Side-chain replacements in a minibinder against a nucleotidyltransferase domain

The target was a nucleotidyltransferase domain-containing protein from Fusobacteriaceae: MINLNKLEEAKNRLVKEFSPKKIYIFGSYAWGEPNEDSDLDIMVLTKDCKNKIIEMRRGIKALRGIGFPKDIIVESEMEFKKNSKIENRIESDILERGYLIYENTN

The starting design was a helical minibinder of 70 residues: SIEEELERRLRAAAERLARRPGVLEYQVMNALGEIADEVGGEEAERLQEKYVAFVMREMRRRRELKRALQ

Computed backbone of the complex, before any changes:
């Protein structure tokens, strides 16, 4: 099971790597009943995201050795907003029920 | 070679993921991405893209077949 110290460290690494607009937690940790085998599901919103595979690999590298299972999505704010208006998209669930753990106020 | 071994590992993982019920695209991308990250570089990126595409194509094919049989 992830703890608050590991969550804070993951957030800090992702902020350093991406300078993101927002970071959300979604899935079982946000709206379910997580167990020790549950992945921490993380949505990183950036200004631009031209290649999701490349950006996701940046996130994987940034979190190497973090000590818990995780899955990362990197997406632009524009794409997230567009997709959140579509029923049954994960983005709409994240907007409605996700847990915002970081927001760049600049 | 390192790239040939990476491809064998990605192919094996992709075949397992394609058979996993309920798997989502971002989960496929993350699973294959962790394997590709062990090697890194442009060839690893290309191979990851190739096998993500393979998994997504297999999942679509299976969903279409399942609907056709109902």
């Amino acid at each position: 099971m992830i703890n608050l110290n590991k969550l804070e460290e993951a957030k800090n690494r992702l902020v350093k790597e991406f300078s993101p607009k927002k970071i959300y937690i979604f899935g079982s940790y946000a709206w379910g009943e997580p167990n020790e085998d549950s992945d921490l599901d993380i949505m990183v919103l950036t200004k631009d995201c031209k290649n999701k595979i490349i950006e996701m690999r940046r996130g994987i590298k940034a979190l190497r050795g973090i000590g818990f299972p995780k899955d990362i999505i990197v997406e632009s704010e524009m794409e997230f907003k567009k997709n959140s208006k579509i029923e049954n998209r994960i983005e709409s669930d994240i907007l409605e029920r996700g847990y915002l753990i970081y927001e760049n106020t600049n | 070679s390192i790239e040939e071994e990476l491809e064998r590992r990605l192919r094996a993982a992709a075949e397992r993921l394609a058979r996993r019920p309920g798997v989502l695209e971002y989960q496929v991308m993350n699973a294959l991405g962790e394997i590709a990250d062990e090697v890194g570089g442009e060839e690893a990126e290309r191979l990851q893209e190739k096998y993500v595409a393979f998994v997504m194509r297999e999942m679509r094919r299976r969903r279409e077949l399942k609907r056709a049989l109902q």

The site on the target comprised a helical face bearing I53, M56, R57, I60 and K61, a strand running through K70, D71, I72 and I73, and the loop residues F26 and R64. It thus offered nonpolar side chains interspersed with mostly positive charges. All structures and effects on binding described here were computed, not measured. Each variant was made from and compared with the best design so far, called the parent. The first parent was the starting design, whose placement on the target was uncertain.

The variant Q27N+N30Y underperformed in silico. It shortened one amide on the binder's second helix and exchanged another for a large aromatic ring. Neither design had a reliable binding mode, so contacts could not explain the difference.

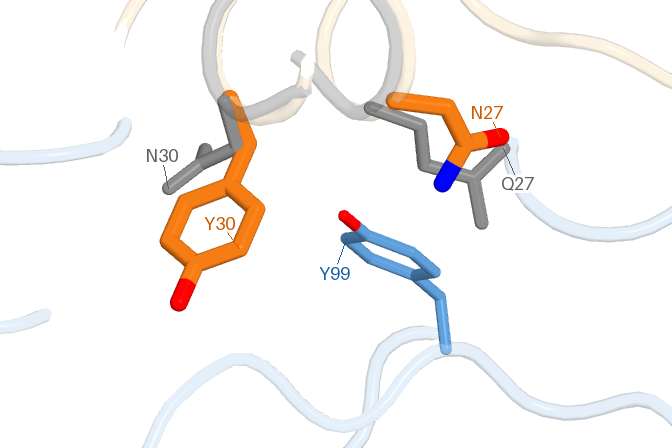
Q27N+N30Y near target Y99, with the designs superimposed, old side chains in gray, new ones in orange and target residues in blue. Throughout, dashed lines are the polar contacts of just the one model drawn; some don't hold up in repeat predictions, and the text doesn't count them.

N30K+E49L was a poorer predicted binder than the parent. Adding a lysine to the second helix and removing a glutamate from the third made the binder more positive, which may have been unhelpful against a basic site.

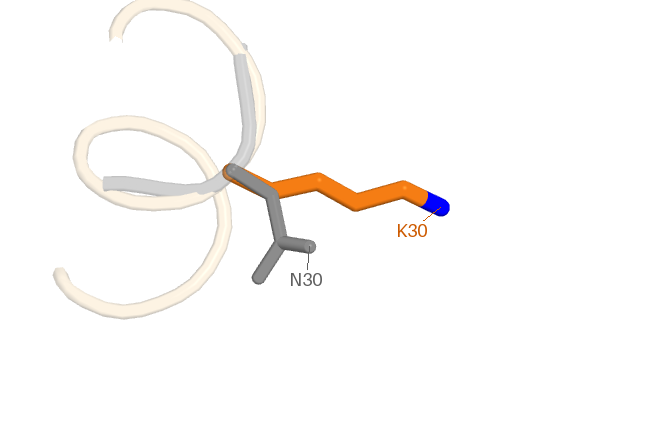
N30K in the superimposed designs, with no target residue near enough to be drawn.

With N30K+E34K, the design came out behind in the prediction. The two lysines lay one helical turn apart. Repulsion from the target's basic residues was a possible cause, although the pose was too uncertain to show it.

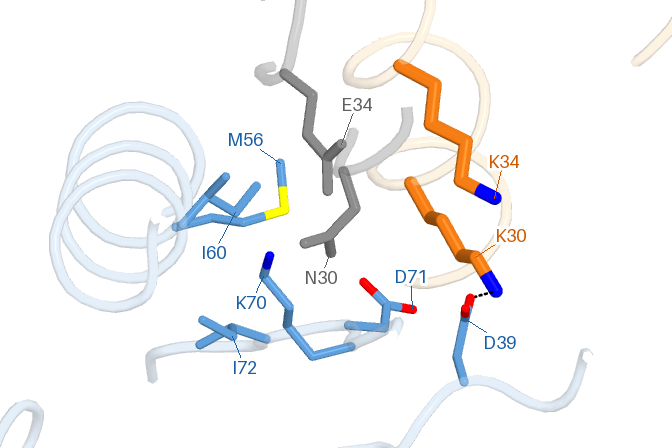
N30K+E34K with target D39, M56, I60, K70, D71 and I72.

Y26H+Q48L underperformed the parent in silico. A smaller, more polar ring entered the second helix, while a branched hydrocarbon replaced an amide on the third. The placement remained unresolved, and the two effects could not be separated.

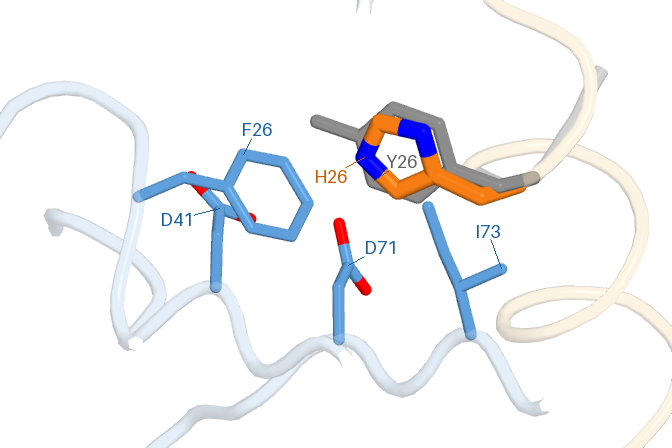
Y26H with target F26, D41, D71 and I73.

The prediction put E38T+Q48A behind the parent. Both replacements shortened long polar side chains, and one removed a negative charge, but there were no dependable contacts to account for the loss.

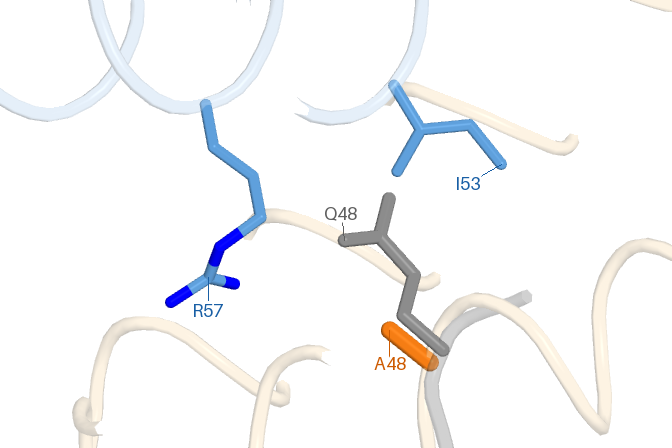
Q48A with target I53 and R57.

Y26L+D37F gave a poorer predicted binder. The second helix lost an aromatic ring at one position and gained one in place of a carboxylate at another. This more hydrophobic surface did not settle the binder on the target.

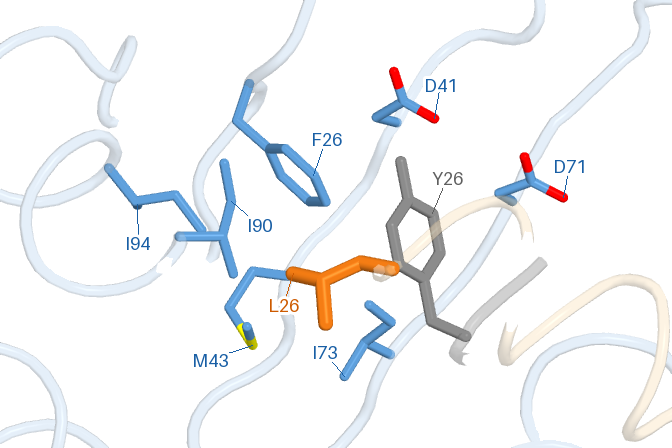
Y26L with nearby target residues, including F26, D71 and I73.

E34Q+E38K came out about level in the prediction, and the parent was retained. Neutralizing one acid on the second helix and reversing the charge of another left the pose undefined. That so large a shift was tolerated suggested that net charge alone did not explain the earlier lysine variants.

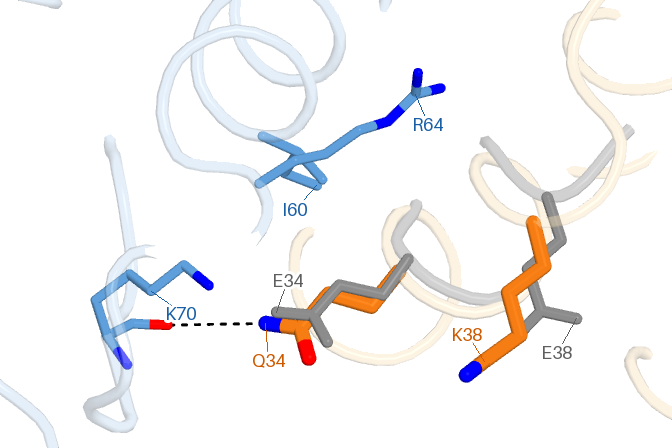
E34Q+E38K with target I60, R64 and K70.

In silico, N30I+E34D underperformed. Isoleucine removed the side chain's ability to form hydrogen bonds at binder position 30, while aspartate kept the charge at 34 on a shorter arm. The model again gave no trustworthy contacts to interpret.

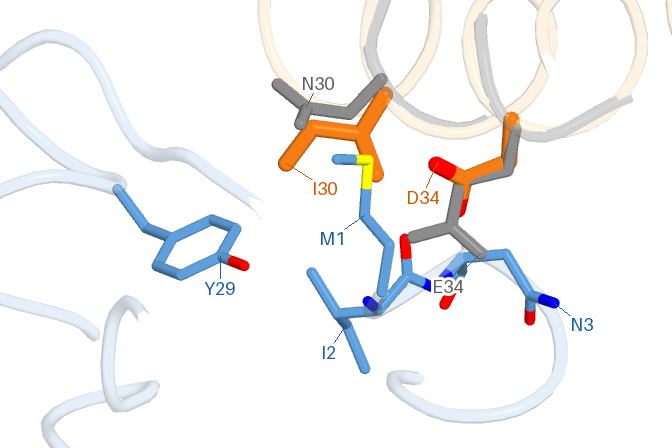
N30I+E34D in the superimposed designs, with target M1, I2, N3 and Y29.

E34F+D37H was a poorer predicted binder. Two acids on successive turns of the second helix became rings, without producing a well-defined complex. The starting design therefore remained the parent.

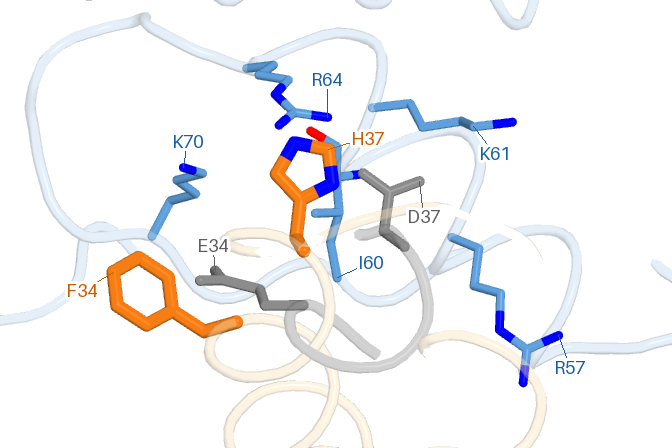
E34F+D37H with target R57, I60, K61, R64 and K70.

L6A+E38A came out ahead in the prediction and became the parent. The binder now adopted a credible pose, with its second and third helices against the site. Neither A6, on the first helix, nor A38, on the second, touched the target consistently, so their contacts did not explain the gain. An indirect effect on helix stability or packing was plausible, but could not be assigned to either replacement.

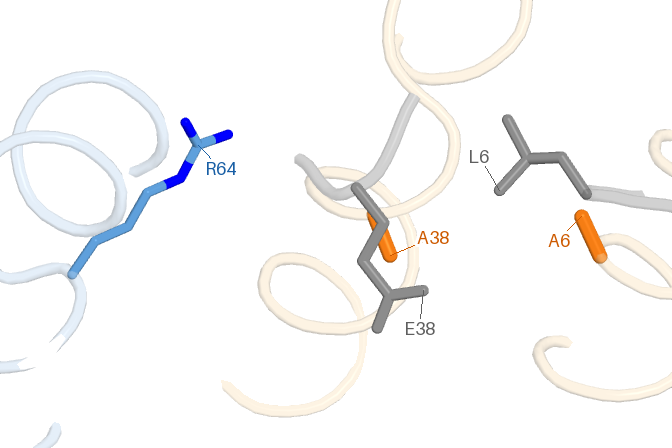
L6A+E38A with target R64.

A44K+Q48D fell far behind this parent in the prediction. On the binder's third helix, A44 had grazed target R57 and Q48 had rested against target I53 and R57. The variant lost its defined pose. Lysine may have brought bulk and like charge too near the arginine, and aspartate may have been too short and polar to cover the isoleucine.

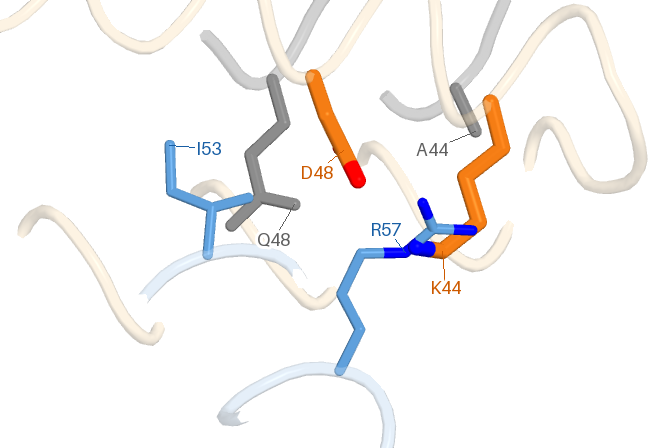
A44K+Q48D in the superimposed designs, with target I53 and R57.

Q48W+E49A outperformed the parent by a wide margin in silico, and both replacements were carried forward. W48 lay against target I53 and R57, as the glutamine had, whereas A49 gave up the contact that E49 had made with target I53. An indole offers a broad surface to both aliphatic and arginine side chains, which could explain the gain, although the tryptophan was not tested alone.

The rest of the interface also shifted. Binder D37 left target I60 and formed a salt bridge with target R57. Binder N30 gained contact with target I60 and binder E45 packed against target K61, while binder M29 lost contact with target K52.

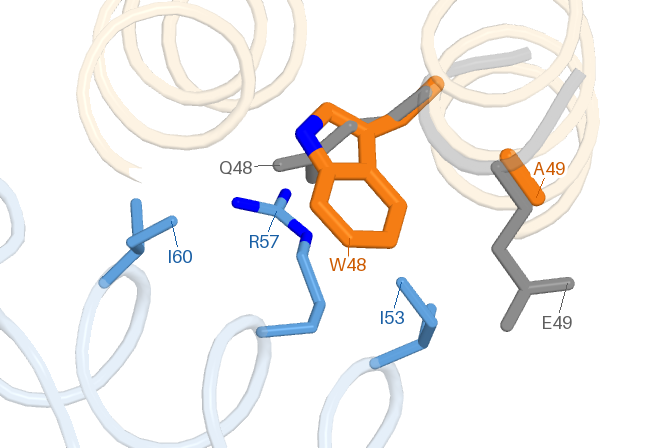
Q48W+E49A in the superimposed designs, with target I53, R57 and I60.

N30L+D37S was a much poorer predicted binder. In the parent, N30 had fitted against target I60 and D71 and formed a hydrogen bond to the backbone of target I72. Binder D37 had paired with target R57 and leaned on target R64. A leucine side chain cannot form that hydrogen bond, nor serine a salt bridge, and either loss might have explained why the variant could no longer be placed reliably.

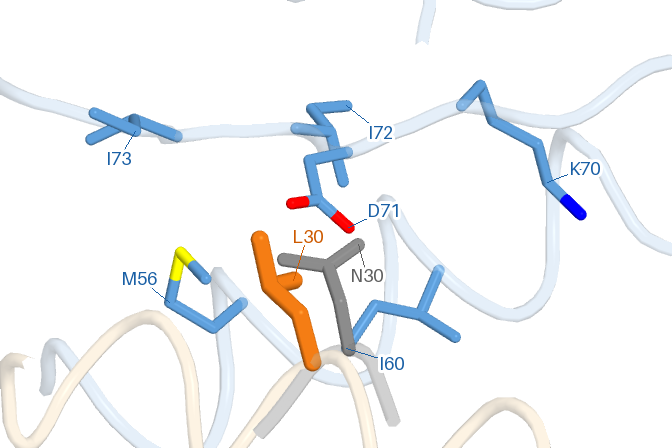
N30L in the superimposed designs, with target M56, I60 and K70 through I73.

N30K+A36R underperformed severely in silico, and its binding mode became uncertain. Lysine replaced the compact amide that had reached the backbone of target I72. Arginine put a long cation where binder A36 had only brushed target R57. A lost hydrogen bond, crowding and charge repulsion were all plausible contributors.

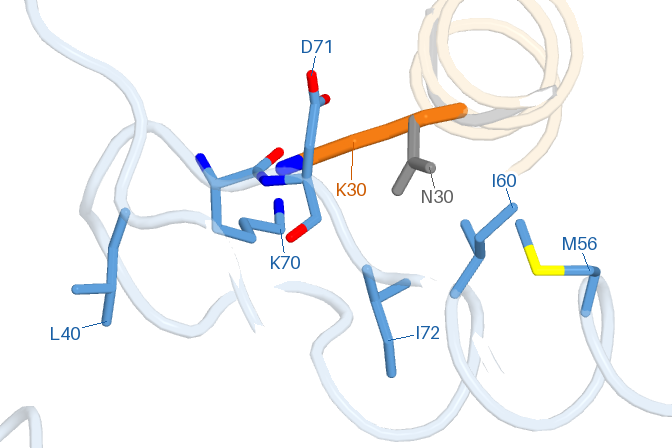
N30K in the superimposed designs, with target L40, M56, I60, K70, D71 and I72.

L24E+A49V was a better predicted binder and took over as parent. Neither binder position, 24 in a loop or 49 on the third helix, made persistent contact with the target before or after replacement. The benefit was presumably indirect, perhaps arising within the binder's own fold.

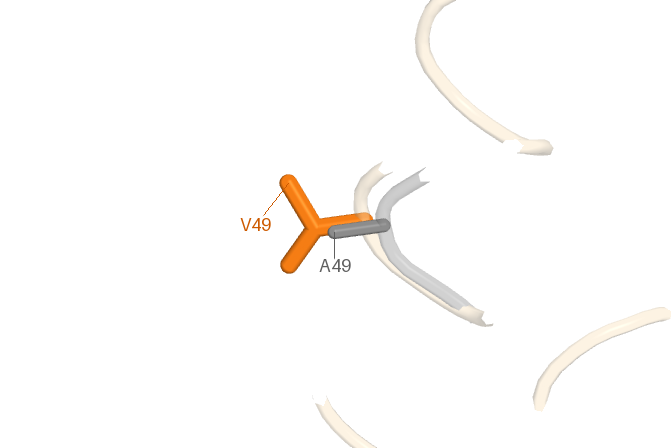
A49V, with no target residue near enough to be drawn.

With M29E+G33R, the design came out far behind in the prediction. On the binder's second helix, M29 had nestled against target I53 and M56, and G33 had lightly touched target R57 and I60. The variant had no dependable pose. Glutamate probably suited the nonpolar patch poorly, and arginine may have found too little room, and a like charge, where glycine had allowed a close approach.

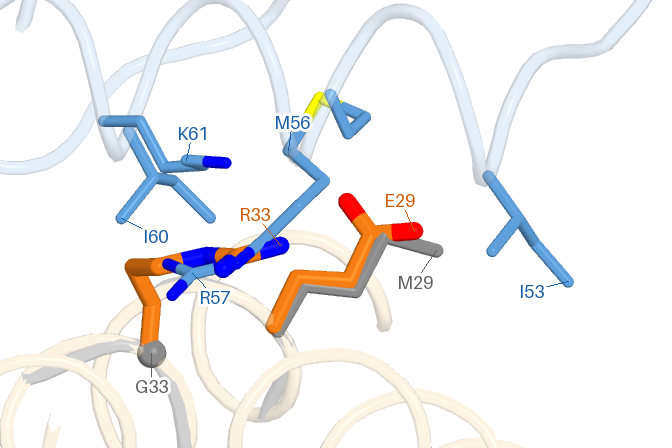
M29E+G33R in the superimposed designs, with target I53, M56, R57, I60 and K61.

Y26W+M29F greatly underperformed the parent in silico. Yet the partners were unchanged: binder W26 still met target F26, D71 and I73, and binder F29 still met target I53 and M56. The contacts alone therefore did not explain the loss. The larger indole, or a rigid ring in place of flexible methionine, may have fitted the same surface less well.

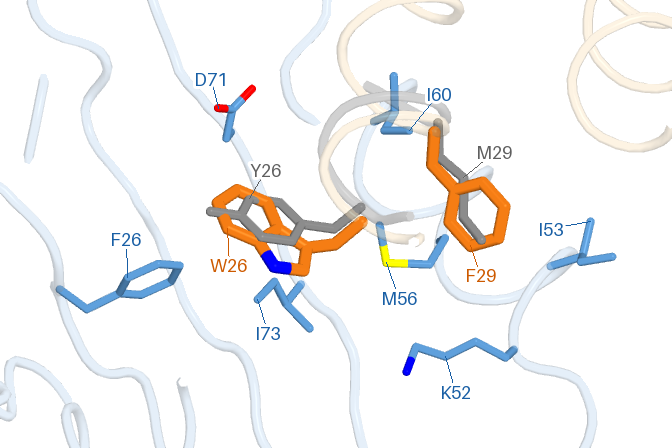
Y26W+M29F with nearby target residues, including F26, I53, M56, D71 and I73.

A36T+E45D roughly matched the parent in silico and was not adopted. Binder T36 formed a hydrogen bond to target R57, which alanine had scarcely reached. Binder D45 preserved the glutamate's salt bridges to target R57 and K61 and its packing against the lysine. Elsewhere, binder W48 gained contact with target I60, but binder D37 lost its salt bridge to target R57, so gains and losses may have cancelled.

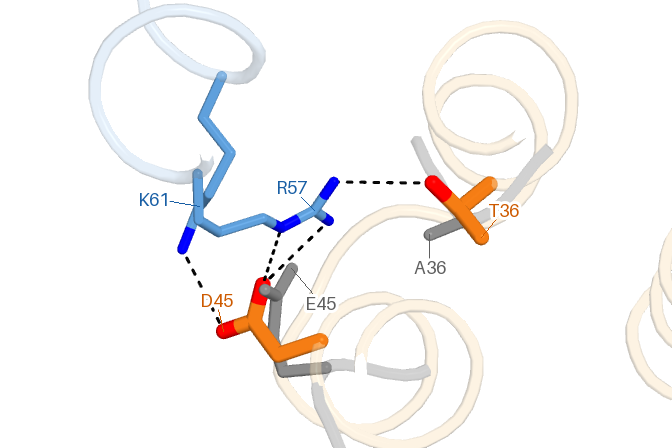
A36T+E45D with target R57 and K61.

The best design overall carried L6A+L24E+E38A+Q48W+E49V. It was a far better predicted binder than the starting design, and its interface was modelled with confidence.

Its sequence was: SIEEEAERRLRAAAERLARRPGVEEYQVMNALGEIADAVGGEEAERLWVKYVAFVMREMRRRRELKRALQ

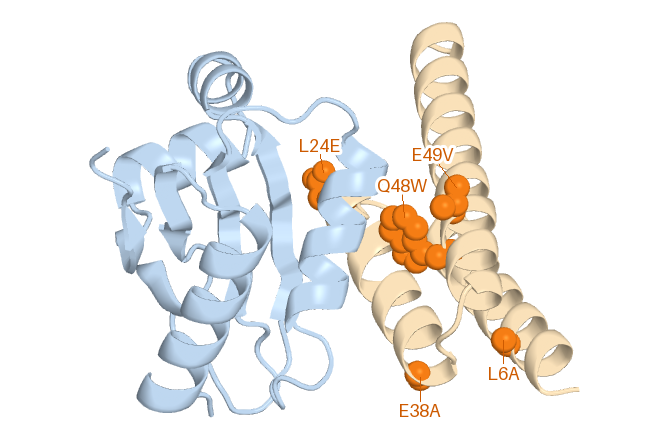
The whole final complex, with the target in pale blue, the binder in pale orange and the side chains that differ from the start as orange spheres.

The predictions favored an interface carried by binder positions 26, 29, 30 and 37 on the second helix and 45 and 48 on the third. For packing, they favored tyrosine at 26 against target F26, D71 and I73, flexible methionine at 29 against target I53 and M56, and a broad tryptophan ring at 48 over target I53 and R57. For polar recognition, they favored asparagine at 30 to reach the backbone of target I72, aspartate at 37 beside target R57 and R64, and an acid of either length at 45 to pair with target R57 and K61. Binder A6, E24, A38 and V49 accompanied the gains without steady contacts of their own.

Because replacements came in pairs, the features to avoid were inferred from their combined effects. The predictions disfavored designs that replaced binder N30 or D37, changed the ring at 26, put a charge or a ring at 29, or put a short side chain at 48. They also disfavored those with long, positive side chains at binder positions 33, 36 or 44, where small residues lay close to target R57.